An antibody Fv against a Methylobacterium DUF2267 protein

The starting design was an antibody Fv set against the helices and an adjoining loop of a DUF2267 domain-containing protein from Methylobacterium.

Target: MSETDPSADRAATIERLSERLSGFVQGIGMSGADAREIIDRVIASDPQAGDGDLMAKARTWMLIALG

Starting design: VH: QVQLQQSGPGLVKPSQTLSLTCGISGDSVSASLGFWNWLRQSPSRGLEWLGRTFYFGEWGNDYAVSMKSRITINPDTSRNQFSLQLNSVTPEDTAVYYCAREGLIRTGGSNEREAVWGRGTLVTVSS VL: QSVLTQPPSASGTPGQRVTISCSGSSSNINVLGVNWYQQVPGKPPKLLIYYNNKRPSGVSDRFSGSKSGTSASLAISGLQSEDEADYYCEAYDDSLDSFVFGGGTKLTVL

Backbone model:
Amino acid sequence: MSETDPSADRAATIERLSERLSGFVQGIGMSGADAREIIDRVIASDPQAGDGDLMAKARTWMLIALG
Amino acid sequence: QVQLQQSGPGLVKPSQTLSLTCGISGDSVSASLGFWNWLRQSPSRGLEWLGRTFYFGEWGNDYAVSMKSRITINPDTSRNQFSLQLNSVTPEDTAVYYCAREGLIRTGGSNEREAVWGRGTLVTVSS
Amino acid sequence: QSVLTQPPSASGTPGQRVTISCSGSSSNINVLGVNWYQQVPGKPPKLLIYYNNKRPSGVSDRFSGSKSGTSASLAISGLQSEDEADYYCEAYDDSLDSFVFGGGTKLTVL
């Protein structure tokens, strides 16, 4: 097992979720920068969550940020 | 330009259901960038968000936790409007009720934040 | 009682800079940022600032917003008599699953 760098793991998770959410983010008209910022906060809010839970929460928070 | 027109009775008796309707012109209630909100304002509690409806491939709702047991917000695409029903009202539900569109609007190839509020409807809950 | 605390009043003279504070917690201000609304008497609220410091189209750059820790601030530069209104902060509160508003600040232009 390779050692993981926590900051690299977080960056990789942000990129992975951003790619998987790109259609949703485009559909709601949010900028890529704002979307990444929300994804980062979602990861911080639940550091034990798997990708599925993080994606559901990210979509929810993105809709809340819009109004 | 989006415009909102509210309608509904201004007087409701305790224990009855408060029902309001918000008509929409200049946009569709099923537009994917818009969120259709109900809010209220009273001197004792100030501004309160009640809930919203929206369409993102399917219809969704979010309700304030404090209201969740009593509130329903429904779209009506055929009339291009959305409604509020609040069950089992008490005098504490007396307020000015607002409908509002919050969200983005596409303008000239970019998305801009838009917030449009109705004029408000005073609803008094009294025997 | 609101979970977002604002001073009940503020004042300034034309041309001055005025700030209005909004104090919250990590369960609201630090979740998705802060919005600010202006309400002229007899009218519905109007959005001035969203997501801490962004202005909708048509809002003067005399209005600016900032956030630090669990507090937010609305600043109005070049104060004008037309700025006399009530000002509300708003944030999403994750513990209440709701948008919450501050109690409002009545701004007087002397």

Structures and changes in binding were all computed, and none was measured. Residues are numbered sequentially along each chain, without an antibody numbering scheme.

VH covered target I28 and the end of the chain, L63 to G67. VL laid hydrophobic side chains against target I38, W61 and I64, while its CDR-L2 met the charged D34, E37 and R41. Each candidate was compared with the parent, the best design up to then.

The first candidate, VH G103R with VL Y92W, was predicted to strengthen binding greatly and became the parent. The backbone hydrogen bond to target L66 passed from VH 103 to VH L104, and VH L33 also reached L66. The tryptophan, like the tyrosine, lay against target I64. Since the arginine only grazed the target, a resettling of CDR-H3 may have mattered.

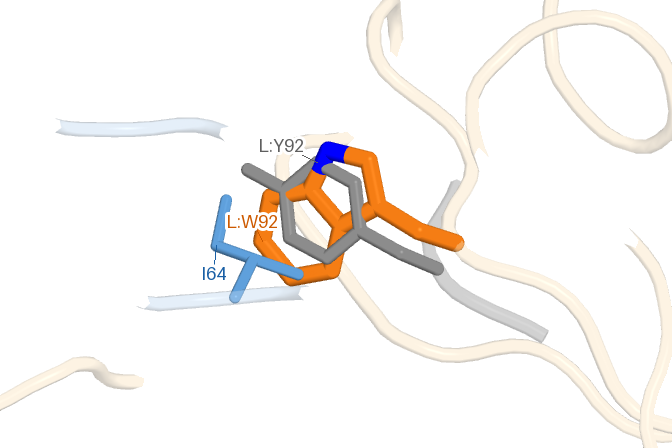
VL Y92W beside target I64, with the old side chain gray, the new one orange and the target blue. Throughout, dashed lines are the polar contacts of just the one model drawn; the discussion ignores those that don't recur across predictions.

VH E102Y and N111T with VL W92Y and F99Y came out behind in the prediction. VL Y99 gained a hydrogen bond to the backbone of target I64, but the shorter VH T111 lost asparagine's bond to target D34, and VH L104 lost its bond to L66.

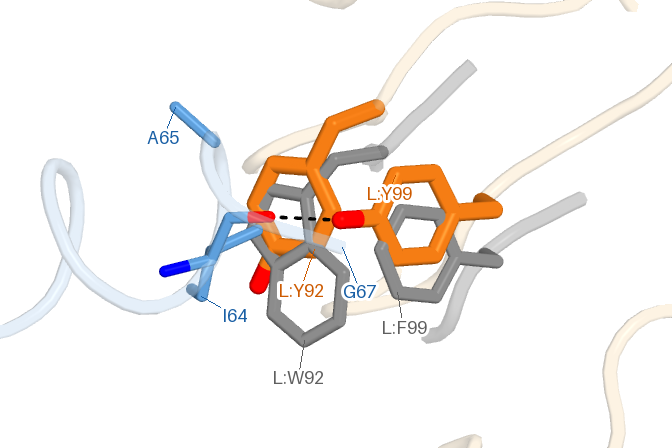
VL F99Y and W92Y with target I64, A65 and G67.

VH F56Y with VL Y51F, N52D and W92Y was predicted to boost binding, and all were carried forward. VL F51 traded hydrogen bonds for packing against target E37, I38 and R41, while VL D52 formed a new salt bridge with R41, a plausible source of the gain. VH Y56 kept target I28 but left F24, and VH N111 moved from target D34 to the G29–S31 loop.

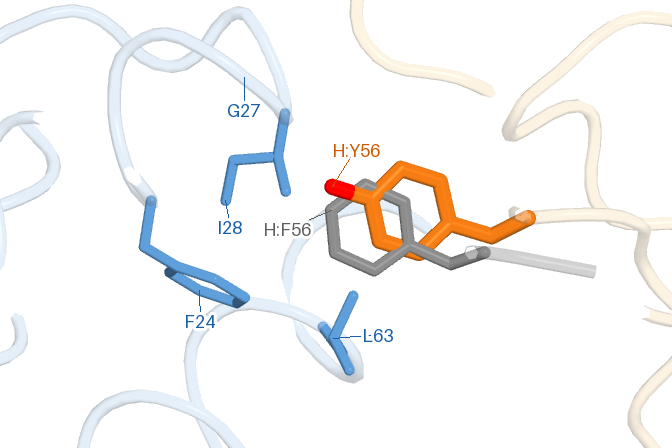
VH F56Y with target F24, G27, I28 and L63.

VH Y56A with VL L32V, D52E and Y92I was predicted to weaken binding sharply. The salt bridge survived, but VH A56 no longer reached target I28, and VL V32 lost I38 and I64. The smaller side chains probably left hydrophobic surface uncovered.

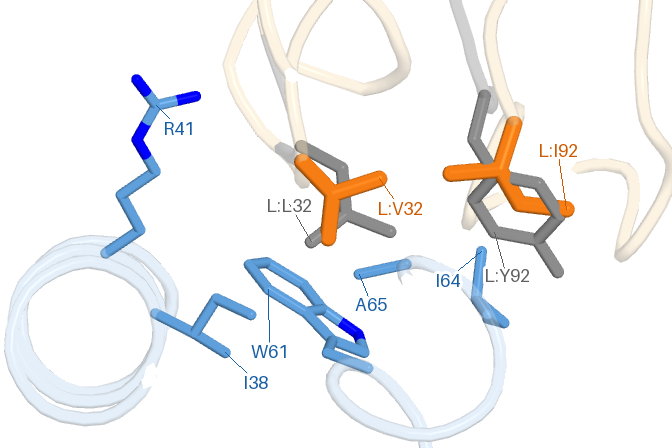
VL L32V and Y92I with target I38, R41, W61, I64 and A65.

VH F35Y and R106I with VL G33S and D94P fell far behind in the prediction. No reliable placement emerged, so the new contacts were unknown. Proline could not have reproduced the side-chain hydrogen bonding available to VL D94 beside target W61.

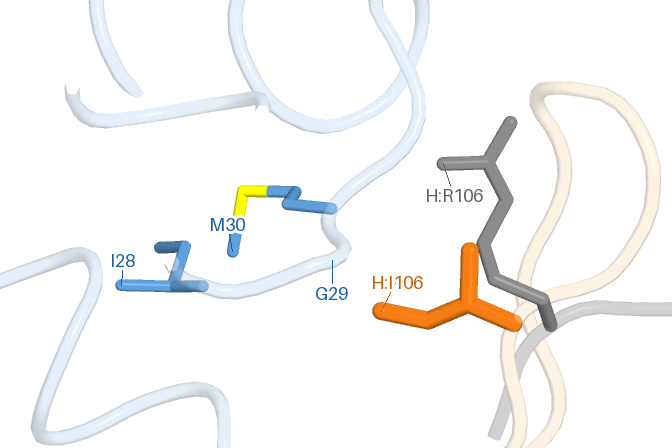
VH R106I, laid onto the parent's pose, with target I28, G29 and M30.

VH F35Y and E102F with VL F51Q was predicted to be beneficial and became the parent. The hydroxyl of VH Y35 bonded to the backbone of target L63 while the ring kept L66 and G67. VH F102 replaced an acid with a ring beside G67, and VL Q51 exchanged packing for a hydrogen bond to target D34. The backbone of VL I29 and N30 also engaged target R41. No substitution could be credited alone.

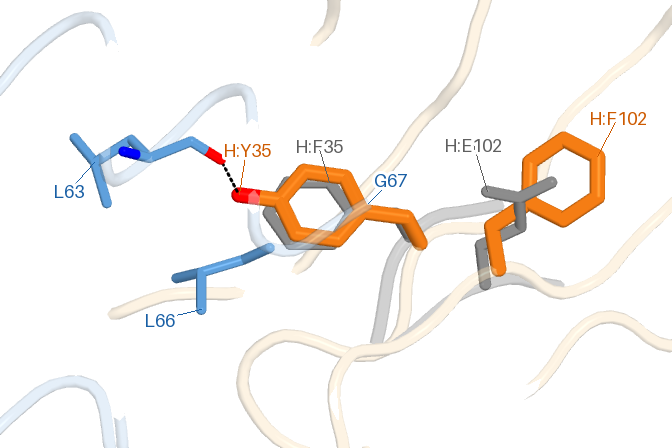
VH F35Y and E102F with target L63, L66 and G67.

The prediction put VH S110Q with VL N30D, V31Y and D52E far behind. VL Y31 still touched target W61 and bonded to R41 through its backbone, but VL 29 and 30 lost their bonds to R41. Those from VL Q51 to target D34 and VL D94 to W61 also went, suggesting a disturbed polar network.

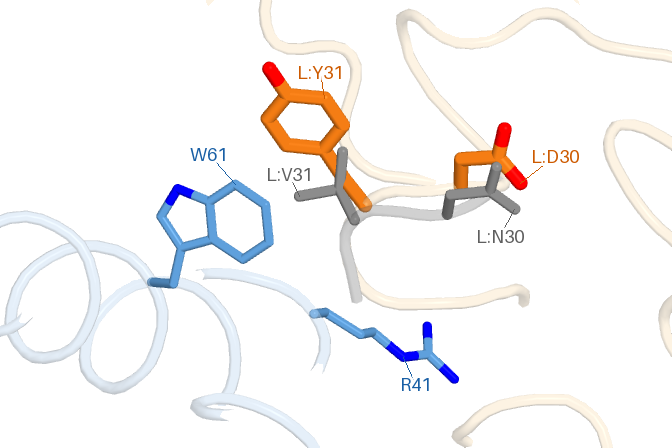
VL V31Y and N30D with target R41 and W61.

VH Y56P with F102Y was predicted to diminish binding severely. Proline gave up the tyrosine's contacts with target I28 and L63 and may have distorted CDR-H2. VH Y102 stayed against target G67, but VH R113 lost its hydrogen bond there.

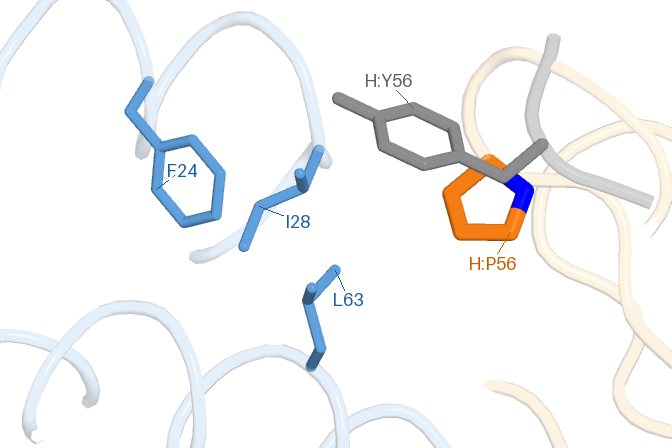
VH Y56P with target F24, I28 and L63.

VH L104N and G109N with VL V31W and Q51A was predicted to be strongly deleterious. VH N104 kept the backbone bond to target L66, though it put a polar group against a leucine. VL W31 added contact with target R41, while VL A51 could not bond to D34.

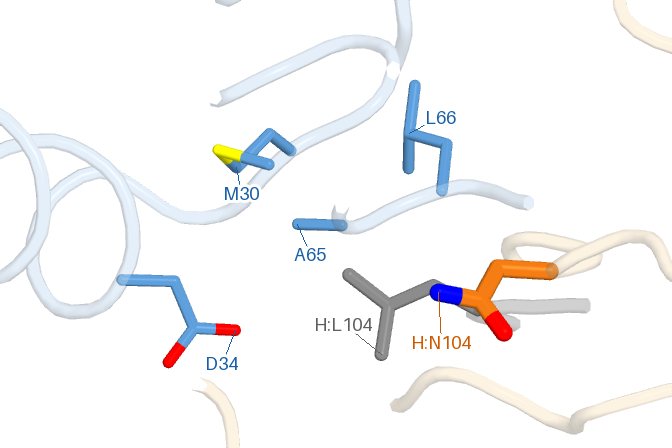
VH L104N with target M30, D34, A65 and L66.

A large weakening was predicted for VH G109V and N111L with VL L32W and D94Y, and the model could not place this candidate convincingly. VH L111 lacked the amide that suited the target's G29–S31 loop, and tryptophan may have been too bulky for the leucine's place among target I38, W61, I64 and A65.

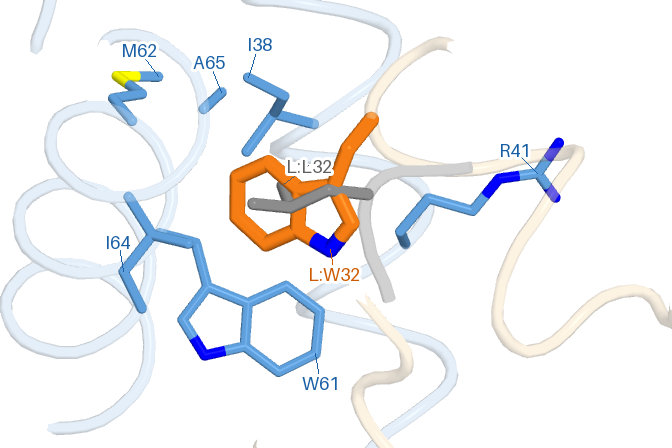
VL L32W with target I38, R41, W61, M62, I64 and A65.

VH L104T and R106Y with VL G33S was predicted to be neutral, so the parent stayed. VH T104 preserved the backbone bond to target L66. Where arginine had touched only target G29, VH Y106 spread across the loop and bonded to D34. Contacts lost elsewhere, with target L63, L66 and G67, may have offset this.

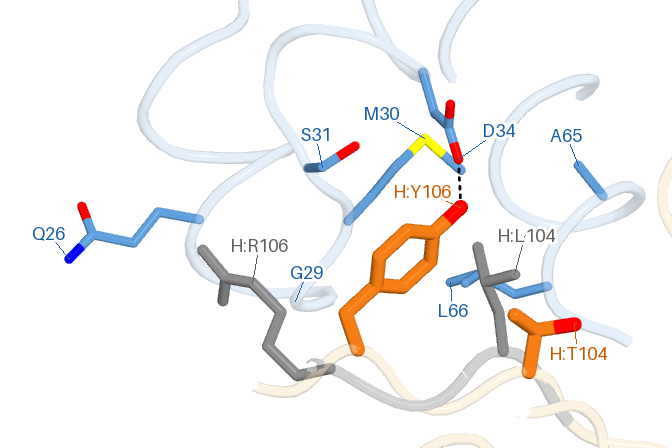
VH R106Y and L104T with target Q26, G29, M30, S31, D34, A65 and L66.

VH Y56T, R106P and N111Y came out far behind in the prediction. VH T56 lost target I28 and L63, and VH P106 lost G29. VH Y111 lay along the target loop but lacked asparagine's hydrogen bonding to S31.

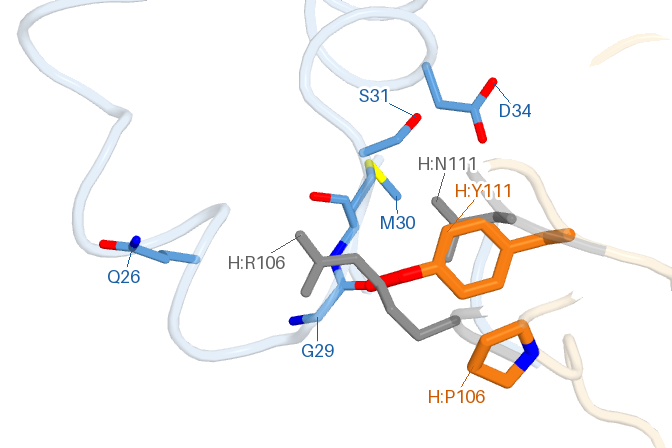
VH N111Y and R106P with target Q26, G29, M30, S31 and D34.

VH Y35R with VL G33L and F99L was predicted to diminish binding greatly. VH R35 kept target G67 but lost L66 and the bond to L63, while VL L99 only brushed I64. A new contact between VL L33 and target A65 apparently could not replace those rings.

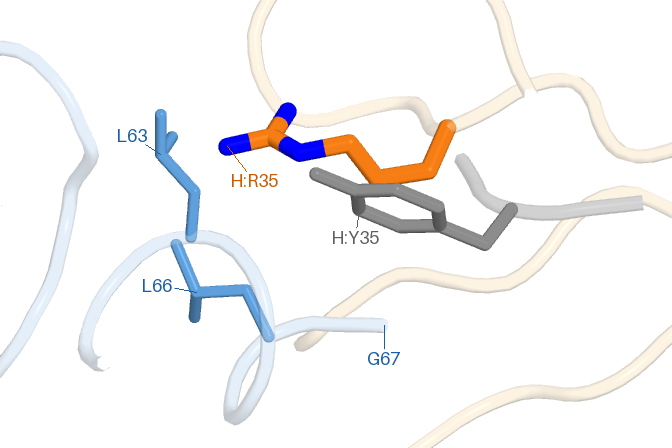
VH Y35R with target L63, L66 and G67.

For VH N111S with VL I29E, G33E and Y92M, the prediction was strongly deleterious, with no trustworthy binding arrangement. The substitutions shortened the side chain facing the target loop, removed a ring from target I64 and added acids near R41, but the cause remained unclear.

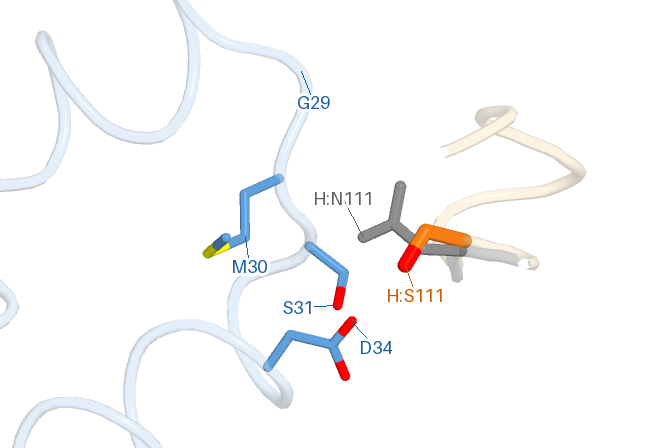
VH N111S, laid onto the parent's pose, with target G29, M30, S31 and D34.

VL G33L with D94H was predicted to weaken binding drastically, and its placement was also uncertain. VL L33 had appeared earlier in a well-defined complex, which cast suspicion on the loss of VL D94 and its bond to target W61, without proving it.

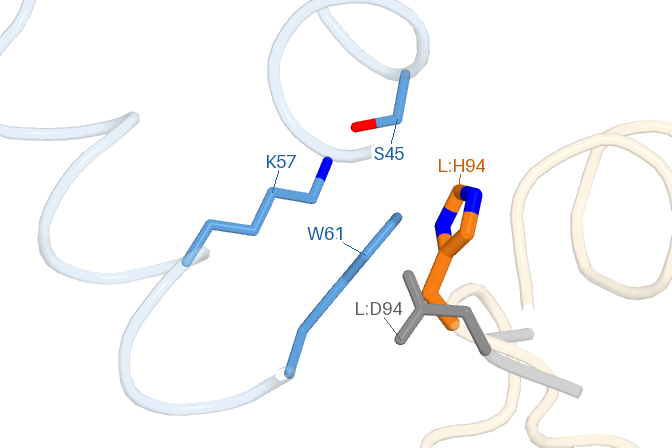
VL D94H with target S45, K57 and W61.

VH Y56D and F102W with VL I29L left predicted binding about unchanged and was not kept. VH W102 stayed against target G67, yet VH D56 lost I28 and L63, and VL L29 lost R41. The contacts did not explain this tolerance, but losing the ring at VH 56 was evidently not always costly.

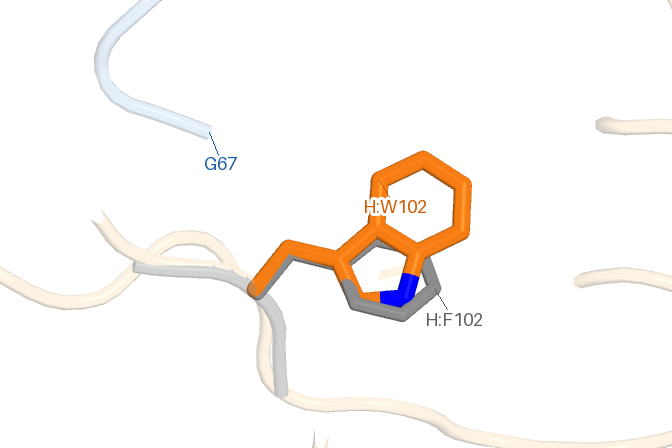
VH F102W with target G67.

VH L33Y, F102S and R106Y with VL Y92V was predicted to be strongly deleterious. VH Y33 kept target I28 and L66, VL V92 kept I64, and VH Y106 covered the loop without bonding to D34. VH S102 swapped ring packing for a hydrogen bond to target G67, possibly a poor exchange.

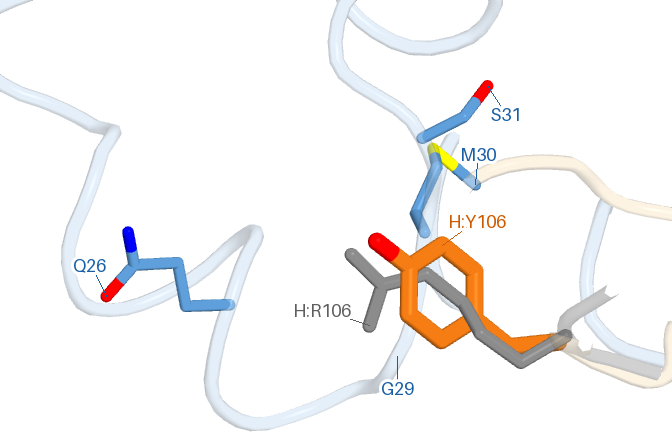
VH R106Y with target Q26, G29, M30 and S31.

The best design overall came from the sixth candidate and carried VH F35Y, F56Y, E102F and G103R with VL Y51Q and N52D. It was predicted to bind far more strongly than the start, with a confidently modelled interface.

Final design: VH: QVQLQQSGPGLVKPSQTLSLTCGISGDSVSASLGYWNWLRQSPSRGLEWLGRTFYYGEWGNDYAVSMKSRITINPDTSRNQFSLQLNSVTPEDTAVYYCARFRLIRTGGSNEREAVWGRGTLVTVSS VL: QSVLTQPPSASGTPGQRVTISCSGSSSNINVLGVNWYQQVPGKPPKLLIYQDNKRPSGVSDRFSGSKSGTSASLAISGLQSEDEADYYCEAYDDSLDSFVFGGGTKLTVL

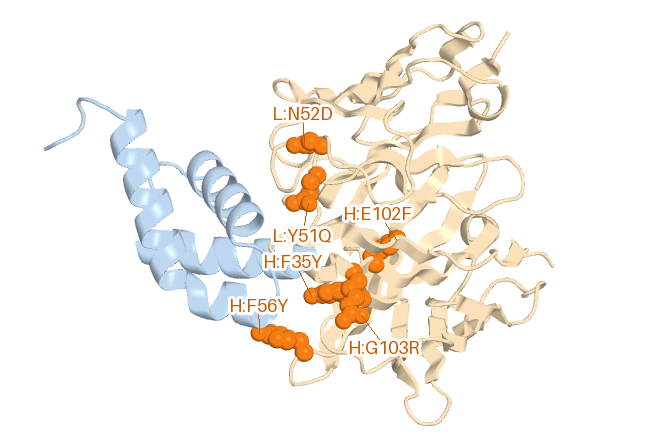
The final complex, with the target pale blue, the binder pale orange and side chains that differ from the start as orange spheres.

Because substitutions came in groups, the preferences were inferences. Around target L63 to G67, the predictions favored tyrosine at VH 35, phenylalanine or perhaps tryptophan at VH 102, and a CDR-H3 carrying R103 that bonded to L66 through the backbone of residue 104. They favored leucine at VL 32 and rings at VL 92 and 99 over target I64, and less firmly a ring at VH 56 over I28.

On the polar side, the predictions favored VH N111 at the target's G29–S31 loop, VL Q51 and K54 at D34, VL D52 at R41, and VL D94 at W61. They argued against replacing VH N111 or VL D94, resizing VL L32, putting proline into contacting loops, or buying a new hydrogen bond at the cost of established contacts.